Minibinder replacements against a Novosphingobium DUF1971 protein

The starting design was a 72-residue, four-helix minibinder that sat against a DUF1971 domain-containing protein from an unclassified Novosphingobium, mainly through its third and fourth helices. All structures and outcomes here were computed, and none was tested by experiment.

Target: MAEPYKTTSVWTSDRLPAGIRSAHSTKAGTWGLLNVLEGEVLLVFEDGSGNVRVTPGNPGLIPPEVLHHVEPAAGAKMQVEFYHENPLA

Starting design: DLEENEEEFEDYIAEFARRNGFSRRERRRLRRLARRIIRILRRMGVETLQDAKDYMEAAGARIIRVMRRLLR

Structure prediction before any mutation:
Amino acid sequence: MAEPYKTTSVWTSDRLPAGIRSAHSTKAGTWGLLNVLEGEVLLVFEDGSGNVRVTPGNPGLIPPEVLHHVEPAAGAKMQVEFYHENPLA
Amino acid sequence: DLEENEEEFEDYIAEFARRNGFSRRERRRLRRLARRIIRILRRMGVETLQDAKDYMEAAGARIIRVMRRLLR
């Protein structure tokens, strides 16, 4: 299966870059896979299509160019993997 | 941390720009604009080289728009 071309540091609710808490998107061709290592993070898609509650073992898929933000619960730990193709396909 | 690793960040900028269709001339200009890009990232609370790379991938669409604006 595909491997990520980059994996973020572990981000916690108190050490999350400000731009991740507000609407942002990846560039064309970059898929994100949001992994929650501890707790939970709400993945919010800005087009109103829905929210995804991301928990350990239940990653959240972020398609290229789709506006979203994250809302981590207190104590949550998360990490994002970036792929050049859909990792769940 | 970013300022201490400016040269490595310049290399990352160039590679990111190459992957995203910027010409060789544009990439050279973006290398020279690294300090301006660093200032933008620091206003967002991005302090380390690793977080800068992570943020550029996570918010790549925004970063591409910033780069295009800086090149005008």
């Amino acid at each position: 299966m595909a491997e990520p071309y980059k994996t973020t540091s572990v981000w916690t609710s108190d050490r999350l870059p400000a731009g991740i808490r507000s609407a942002h998107s990846t560039k064309a061709g970059t898929w994100g896979l949001l992994n929650v290592l501890e707790g939970e993070v709400l993945l919010v898609f800005e087009d109103g299509s829905g929210n995804v509650r991301v928990t350990p073992g239940n990653p959240g898929l972020i398609p290229p160019e789709v506006l979203h933000h994250v809302e981590p619960a207190a104590g949550a730990k998360m990490q994002v993997e970036f792929y050049h193709e859909n990792p769940l396909a | 941390d970013l300022e201490e690793n400016e040269e490595e960040f310049e290399d990352y900028i160039a590679e990111f720009a190459r992957r995203n269709g910027f010409s060789r001339r544009e990439r050279r200009r973006l290398r020279r604009l690294a300090r301006r890009i660093i200032r933008i990232l620091r206003r967002m609370g991005v302090e380390t080289l690793q977080d800068a790379k992570d943020y550029m991938e996570a918010a790549g669409a925004r970063i591409i728009r910033v780069m295009r604006r800086l090149l005008r």

Binder helix 3 lay across target strand residues Y5, K6 and F82 and reached the loop carrying T8, S9 and W11. Helix 4 followed the target loop from A23 to K27, while the end of helix 2 met target A18.

The first mutant carried D54E. In helix 3, D54 formed a salt bridge with target K6, rested against T8 and W11, and hydrogen-bonded to the S9 backbone. With this replacement, predicted binding went down. E54 added hydrogen bonds to target S9 and W11 but lost the salt bridge and the W11 packing, so the longer side chain probably placed its charge less well.

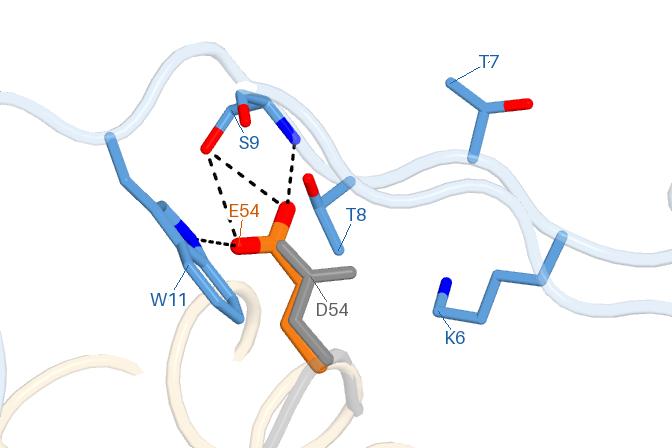
D54E beside target K6, T8, S9 and W11, with the old side chain gray, the new one orange and target residues blue. These views use one predicted model apiece and draw its polar contacts as dashes; the description keeps to bonds found in a majority of the models.

Q50E and G60Q came together. Q50 in helix 3 only grazed target K6, T7 and S9, while G60 in helix 4 made a backbone hydrogen bond with target S25. The computed outcome was positive for binding, and this mutant became the working design. E50 still brushed S9. Q60 kept the backbone bond, lay against target T26, K27 and T30, and hydrogen-bonded to Y5, T30 and the K27 backbone. An amide filling space that glycine left empty is a plausible explanation, though neither replacement was tested alone.

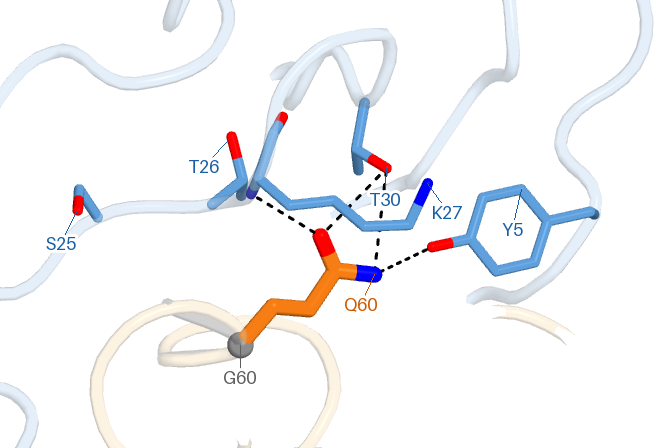
G60Q with target Y5, S25, T26, K27 and T30.

The next mutant combined V46Y, E57F and A59Q. The binder's loop residues V46 and A59 touched target P17 and H24 respectively, and E57 in helix 3 hydrogen-bonded to target Y5 and lay against K6 and F82. Predicted affinity weakened sharply. No reliable pose emerged. Phenylalanine cannot reproduce the bond to Y5, but any of these larger side chains might have crowded the interface.

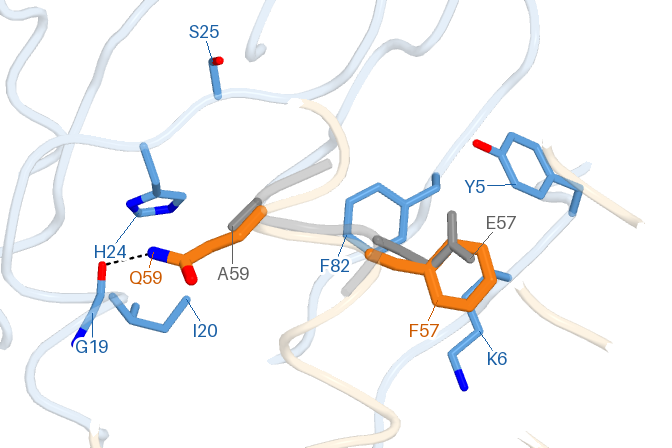
E57F and A59Q with target Y5, K6, H24 and F82.

I13V and M44K were paired. I13 in helix 1 had no lasting target contact, and M44 in helix 2 bonded to target A18 backbone to backbone. Modelled binding remained comparable, and the working design stood. V13 stayed clear of the target, while K44 made backbone bonds to A18 and G19. Such bonds depend little on the side chain, which may explain the tolerance.

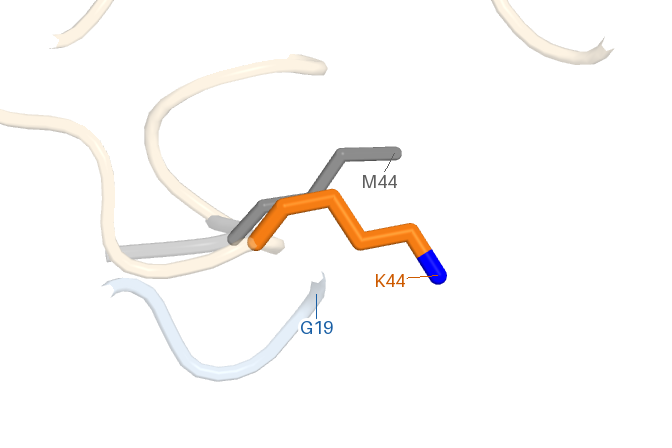
M44K beside target G19.

Another mutant joined Y55W with A61S. Y55 in helix 3 covered G19 and I20 in a target helix, and A61 in helix 4 shared a backbone bond with target S25. Predicted engagement of the target waned greatly. Yet W55 covered the same residues, and S61 added hydrogen bonds to S25 and the T26 backbone. The contacts did not explain the loss.

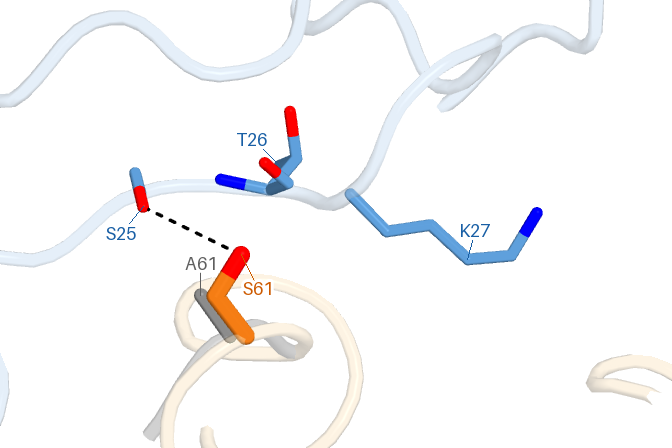
A61S with target S25, T26 and K27.

D54W and Q60K replaced the aspartate paired with target K6 and the glutamine lying along target T26, K27 and T30. They rendered the binder far less sticky in the prediction. The mutant had no dependable pose. Tryptophan removed the salt-bridging charge and lysine brought a positive charge near target K27, so either could have been responsible.

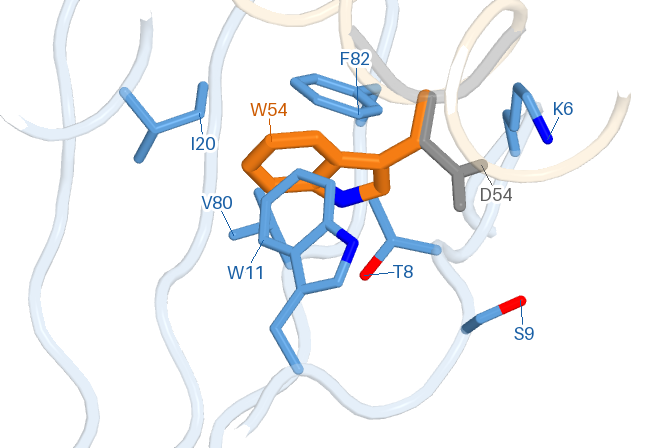
D54W, overlaid on the earlier design's pose, with target K6, T8, S9 and W11.

N20Q and Q60D followed. N20 in helix 1 leaned on target K27, and Q60 bonded to target Y5, T30 and the backbone of the intervening loop. When both were replaced, predicted binding fell steeply. The binder could not be placed with confidence. Aspartate may have been too short to stand in for glutamine, although N20Q could also have contributed.

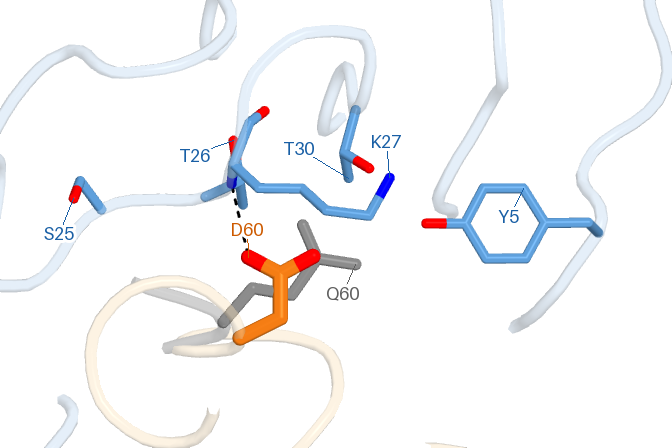
Q60D with target Y5, S25, T26, K27 and T30.

Y12V shrank a helix 1 residue that only skimmed target K6. Against the working design, the computed outcome favored binding, and the replacement was carried forward. V12 made no persistent target contact. Elsewhere, binder N20 and the R19 backbone gained hydrogen bonds to target K27, while Q60 lost its bond to target Y5. Removing the ring may have let helix 1 settle closer to K27.

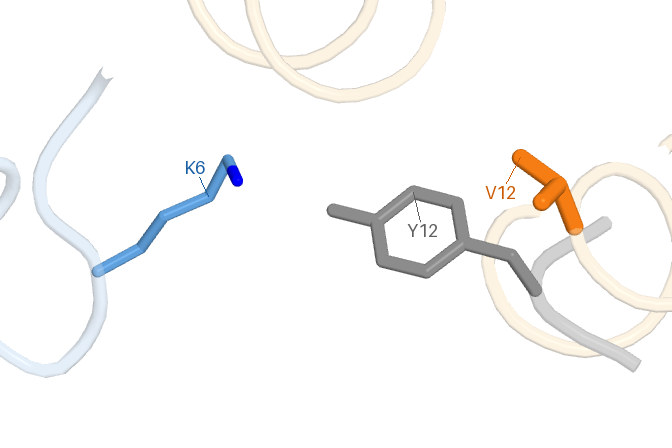
Y12V beside target K6.

M44K was then tried alone, where methionine now touched target G19 and made backbone bonds with A18 and G19. It left predicted affinity about as it was and was not adopted. K44 reproduced those contacts, again suggesting that the main chain did the work.

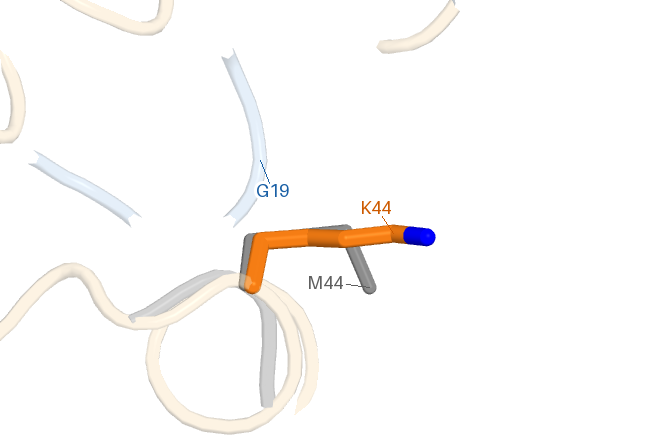
M44K next to target G19.

R19E and E57D were combined. R19 in helix 1 bonded to target K27 through its backbone, and E57 bonded to target Y5 while lying against Y5, K6 and F82. Modelled binding deteriorated badly. Both new acids formed salt bridges with target K6, but D57 no longer reached Y5. Binder D54 lost its own K6 bridge, D51 its bond to target W11, and A58 its contact with target F82. The new charges may have competed for K6 and unsettled helix 3.

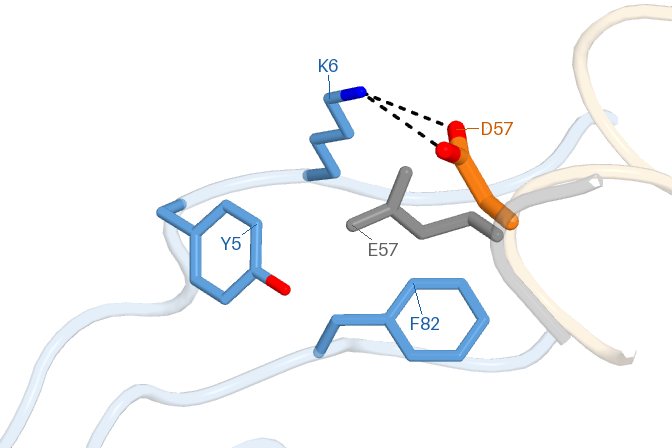
E57D with target Y5, K6 and F82.

E50Q, A58M and Q60E made up the next mutant. E50 brushed target S9, A58 in helix 3 sat against target F82, and Q60 held the loop from target S25 to T30. Predicted engagement dropped heavily. No trustworthy pose was found. Methionine may have overfilled the space by F82, and glutamate lacks the amide's hydrogen-bond donor, but the effects could not be separated.

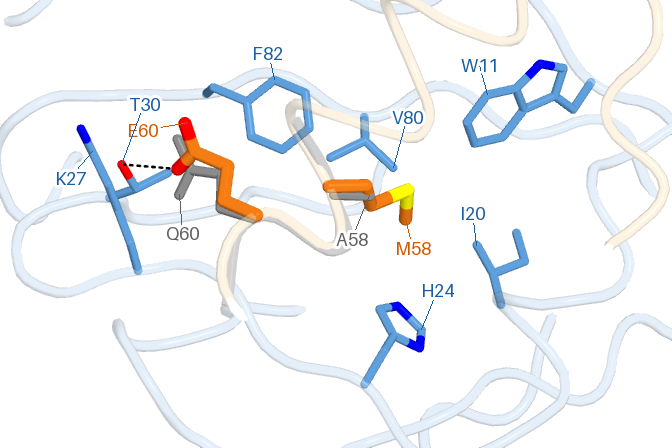
A58M and Q60E with target W11, H24, K27, T30 and F82.

D1S, M44K and K53E were introduced together. D1 at the binder's N-terminus had no regular target contact, M44 met target A18 and G19, and K53 in helix 3 grazed target K6. The set made the binder stickier in the prediction and became the working design. Contacts at these positions were unchanged, while the binder lost its R19 bond to target K27 and its A59 packing on target H24. K53E may have relieved repulsion near K6, but it was not isolated. Since M44K alone had been neutral, the gain presumably needed at least one of the other replacements.

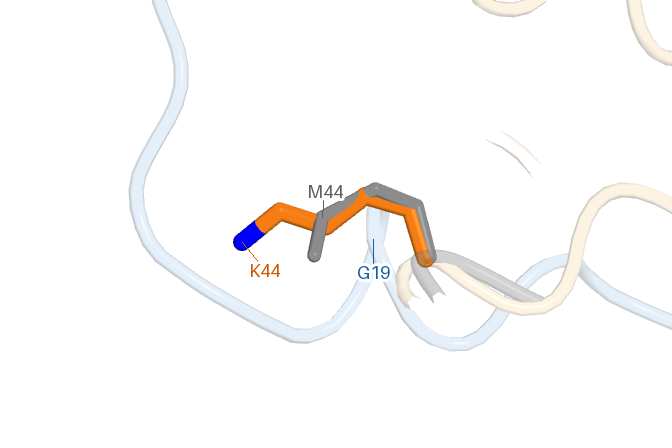
M44K with target G19.

E57Q, A58I and A59L altered consecutive residues. E57 touched target Y5, K6 and F82, A58 touched F82, and A59 lightly met H24 and S25. With these replacements, expected binding went far down. Q57 kept the Y5 bond, I58 reached target W11, H24, V80 and F82, and L59 pressed on H24. Helix 3 gained polar contacts too, including a salt bridge from E53 to target K6. However, binder K44 lost its backbone bonds and N20 its bond to target K27, suggesting that the added bulk shifted the binder.

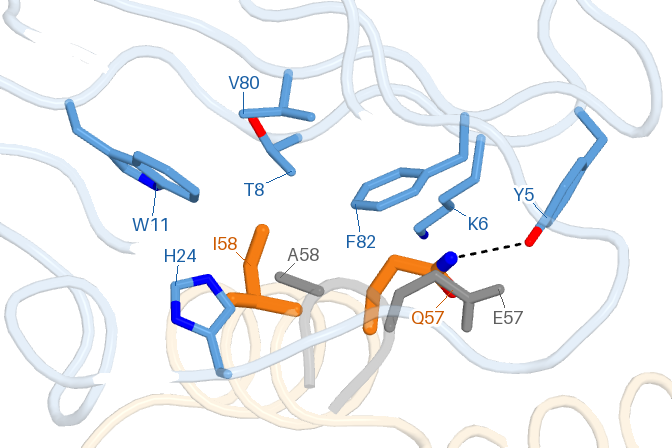
A58I and E57Q with target Y5, K6, W11, H24, V80 and F82.

K44Y, Q60E and A61T were tested as a set. K44 had backbone bonds to target A18 and G19, Q60 and A61 had them to target S25, and the Q60 side chain extended to T30. The computed outcome was strongly negative for binding. The backbone bonds survived, T61 added bonds to S25, and E60 bonded to T30 without packing on it. Elsewhere, binder Y55, A59 and R62 gained contacts while N20, E50 and D51 lost some. This hinted at a shifted fit without identifying a cause.

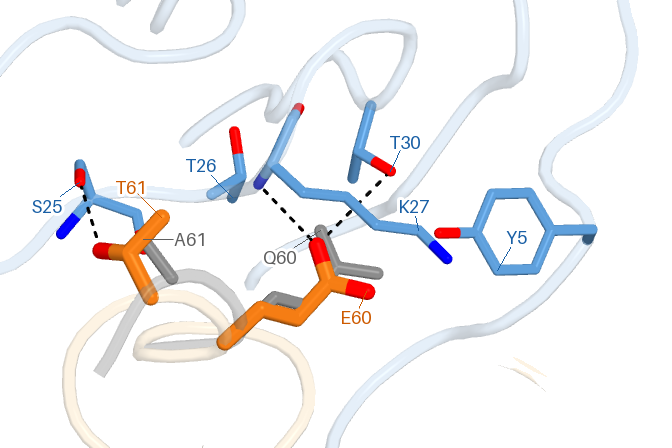
Q60E and A61T with target Y5, S25, T26, K27 and T30.

N20E was paired with G45I. N20 touched and hydrogen-bonded to target K27, while G45, in the loop after helix 2, lay just within reach of target P17 and A18. Predicted affinity weakened severely. No convincing pose remained. Although glutamate could in principle pair with K27, the loop may have needed glycine's backbone freedom. Neither replacement was examined separately.

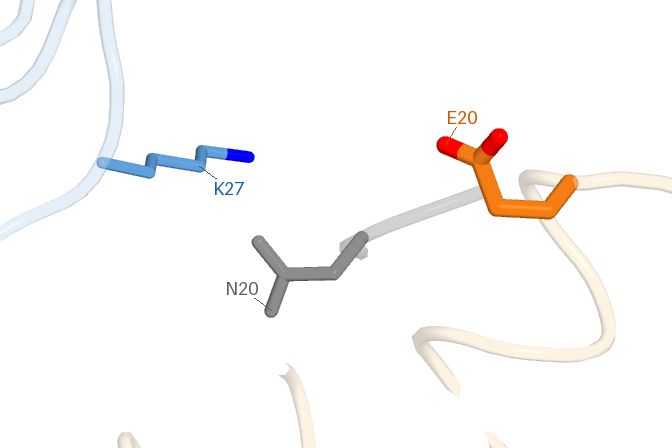
N20E, overlaid on the earlier design's pose, with target K27.

E57D was tried by itself, shortening the glutamate that bonded to target Y5 and lay against Y5, K6 and F82. Modelled binding deteriorated. D57 still touched K6 and F82 but lost Y5, which bonded to binder Q60 instead. With the charge preserved, shorter reach was the likely problem.

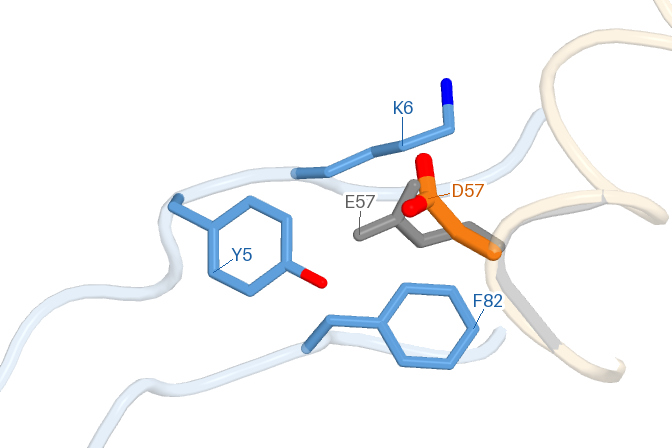
E57D beside target Y5, K6 and F82.

E57V put a branched, nonpolar side chain at the same site between target Y5, K6 and F82. Predicted engagement waned. V57 retained K6 and F82 but lost Y5, and binder A58 came away from F82. Like aspartate, valine seemed too short, and it offered no hydrogen-bonding group.

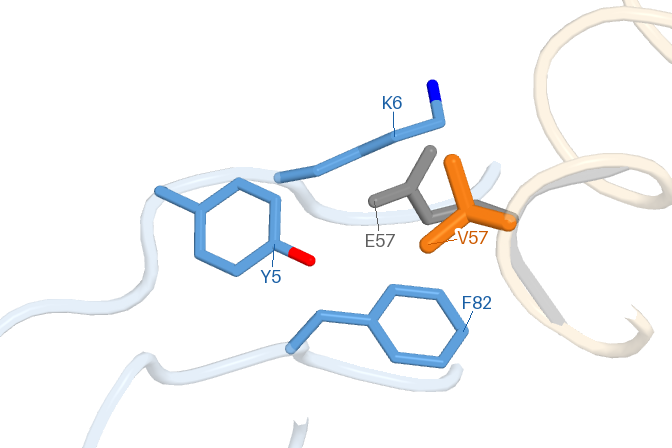
E57V with target Y5, K6 and F82.

The best design overall carried D1S, Y12V, M44K, Q50E, K53E and G60Q. It had a confidently modelled interface and was predicted to bind far better than the start.

Final design: SLEENEEEFEDVIAEFARRNGFSRRERRRLRRLARRIIRILRRKGVETLEDAEDYMEAAQARIIRVMRRLLR

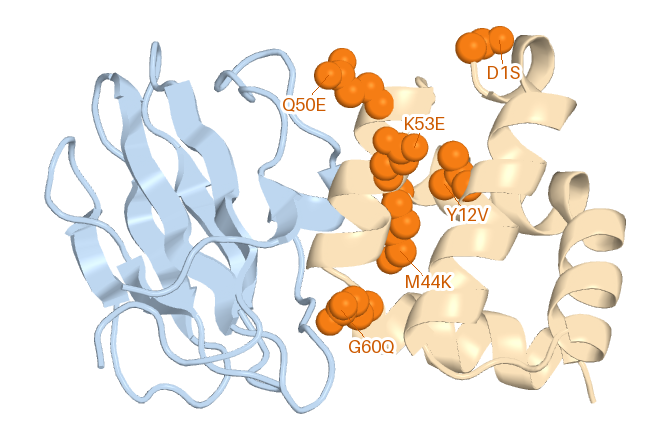
The whole final complex, with the target pale blue, the binder pale orange and side chains that differ from the start as orange spheres.

For this target, the predictions favored acids of particular lengths on binder helix 3: aspartate at 54 for target K6 and S9, and glutamate at 57 to reach target Y5. Binder D51 bonded to target W11, Y55 covered G19 and I20, and a small A58 sat against F82. On helix 4, the favored arrangement was a neutral glutamine at 60 and alanine at 61 along target S25 to T30, with binder I64 and N20 meeting target K27. Position 44 worked mainly through its backbone and accepted methionine or lysine, while valine was preferred to tyrosine at 12.

The predictions argued against lengthening binder D54 or shortening E57. They also disfavored charge at 60, larger residues at 58, 59 or 61, and loss of G45, although those changes were only seen in combinations. Extra hydrogen bonds and salt bridges were no guarantee of better predicted binding, particularly when established contacts were lost in exchange.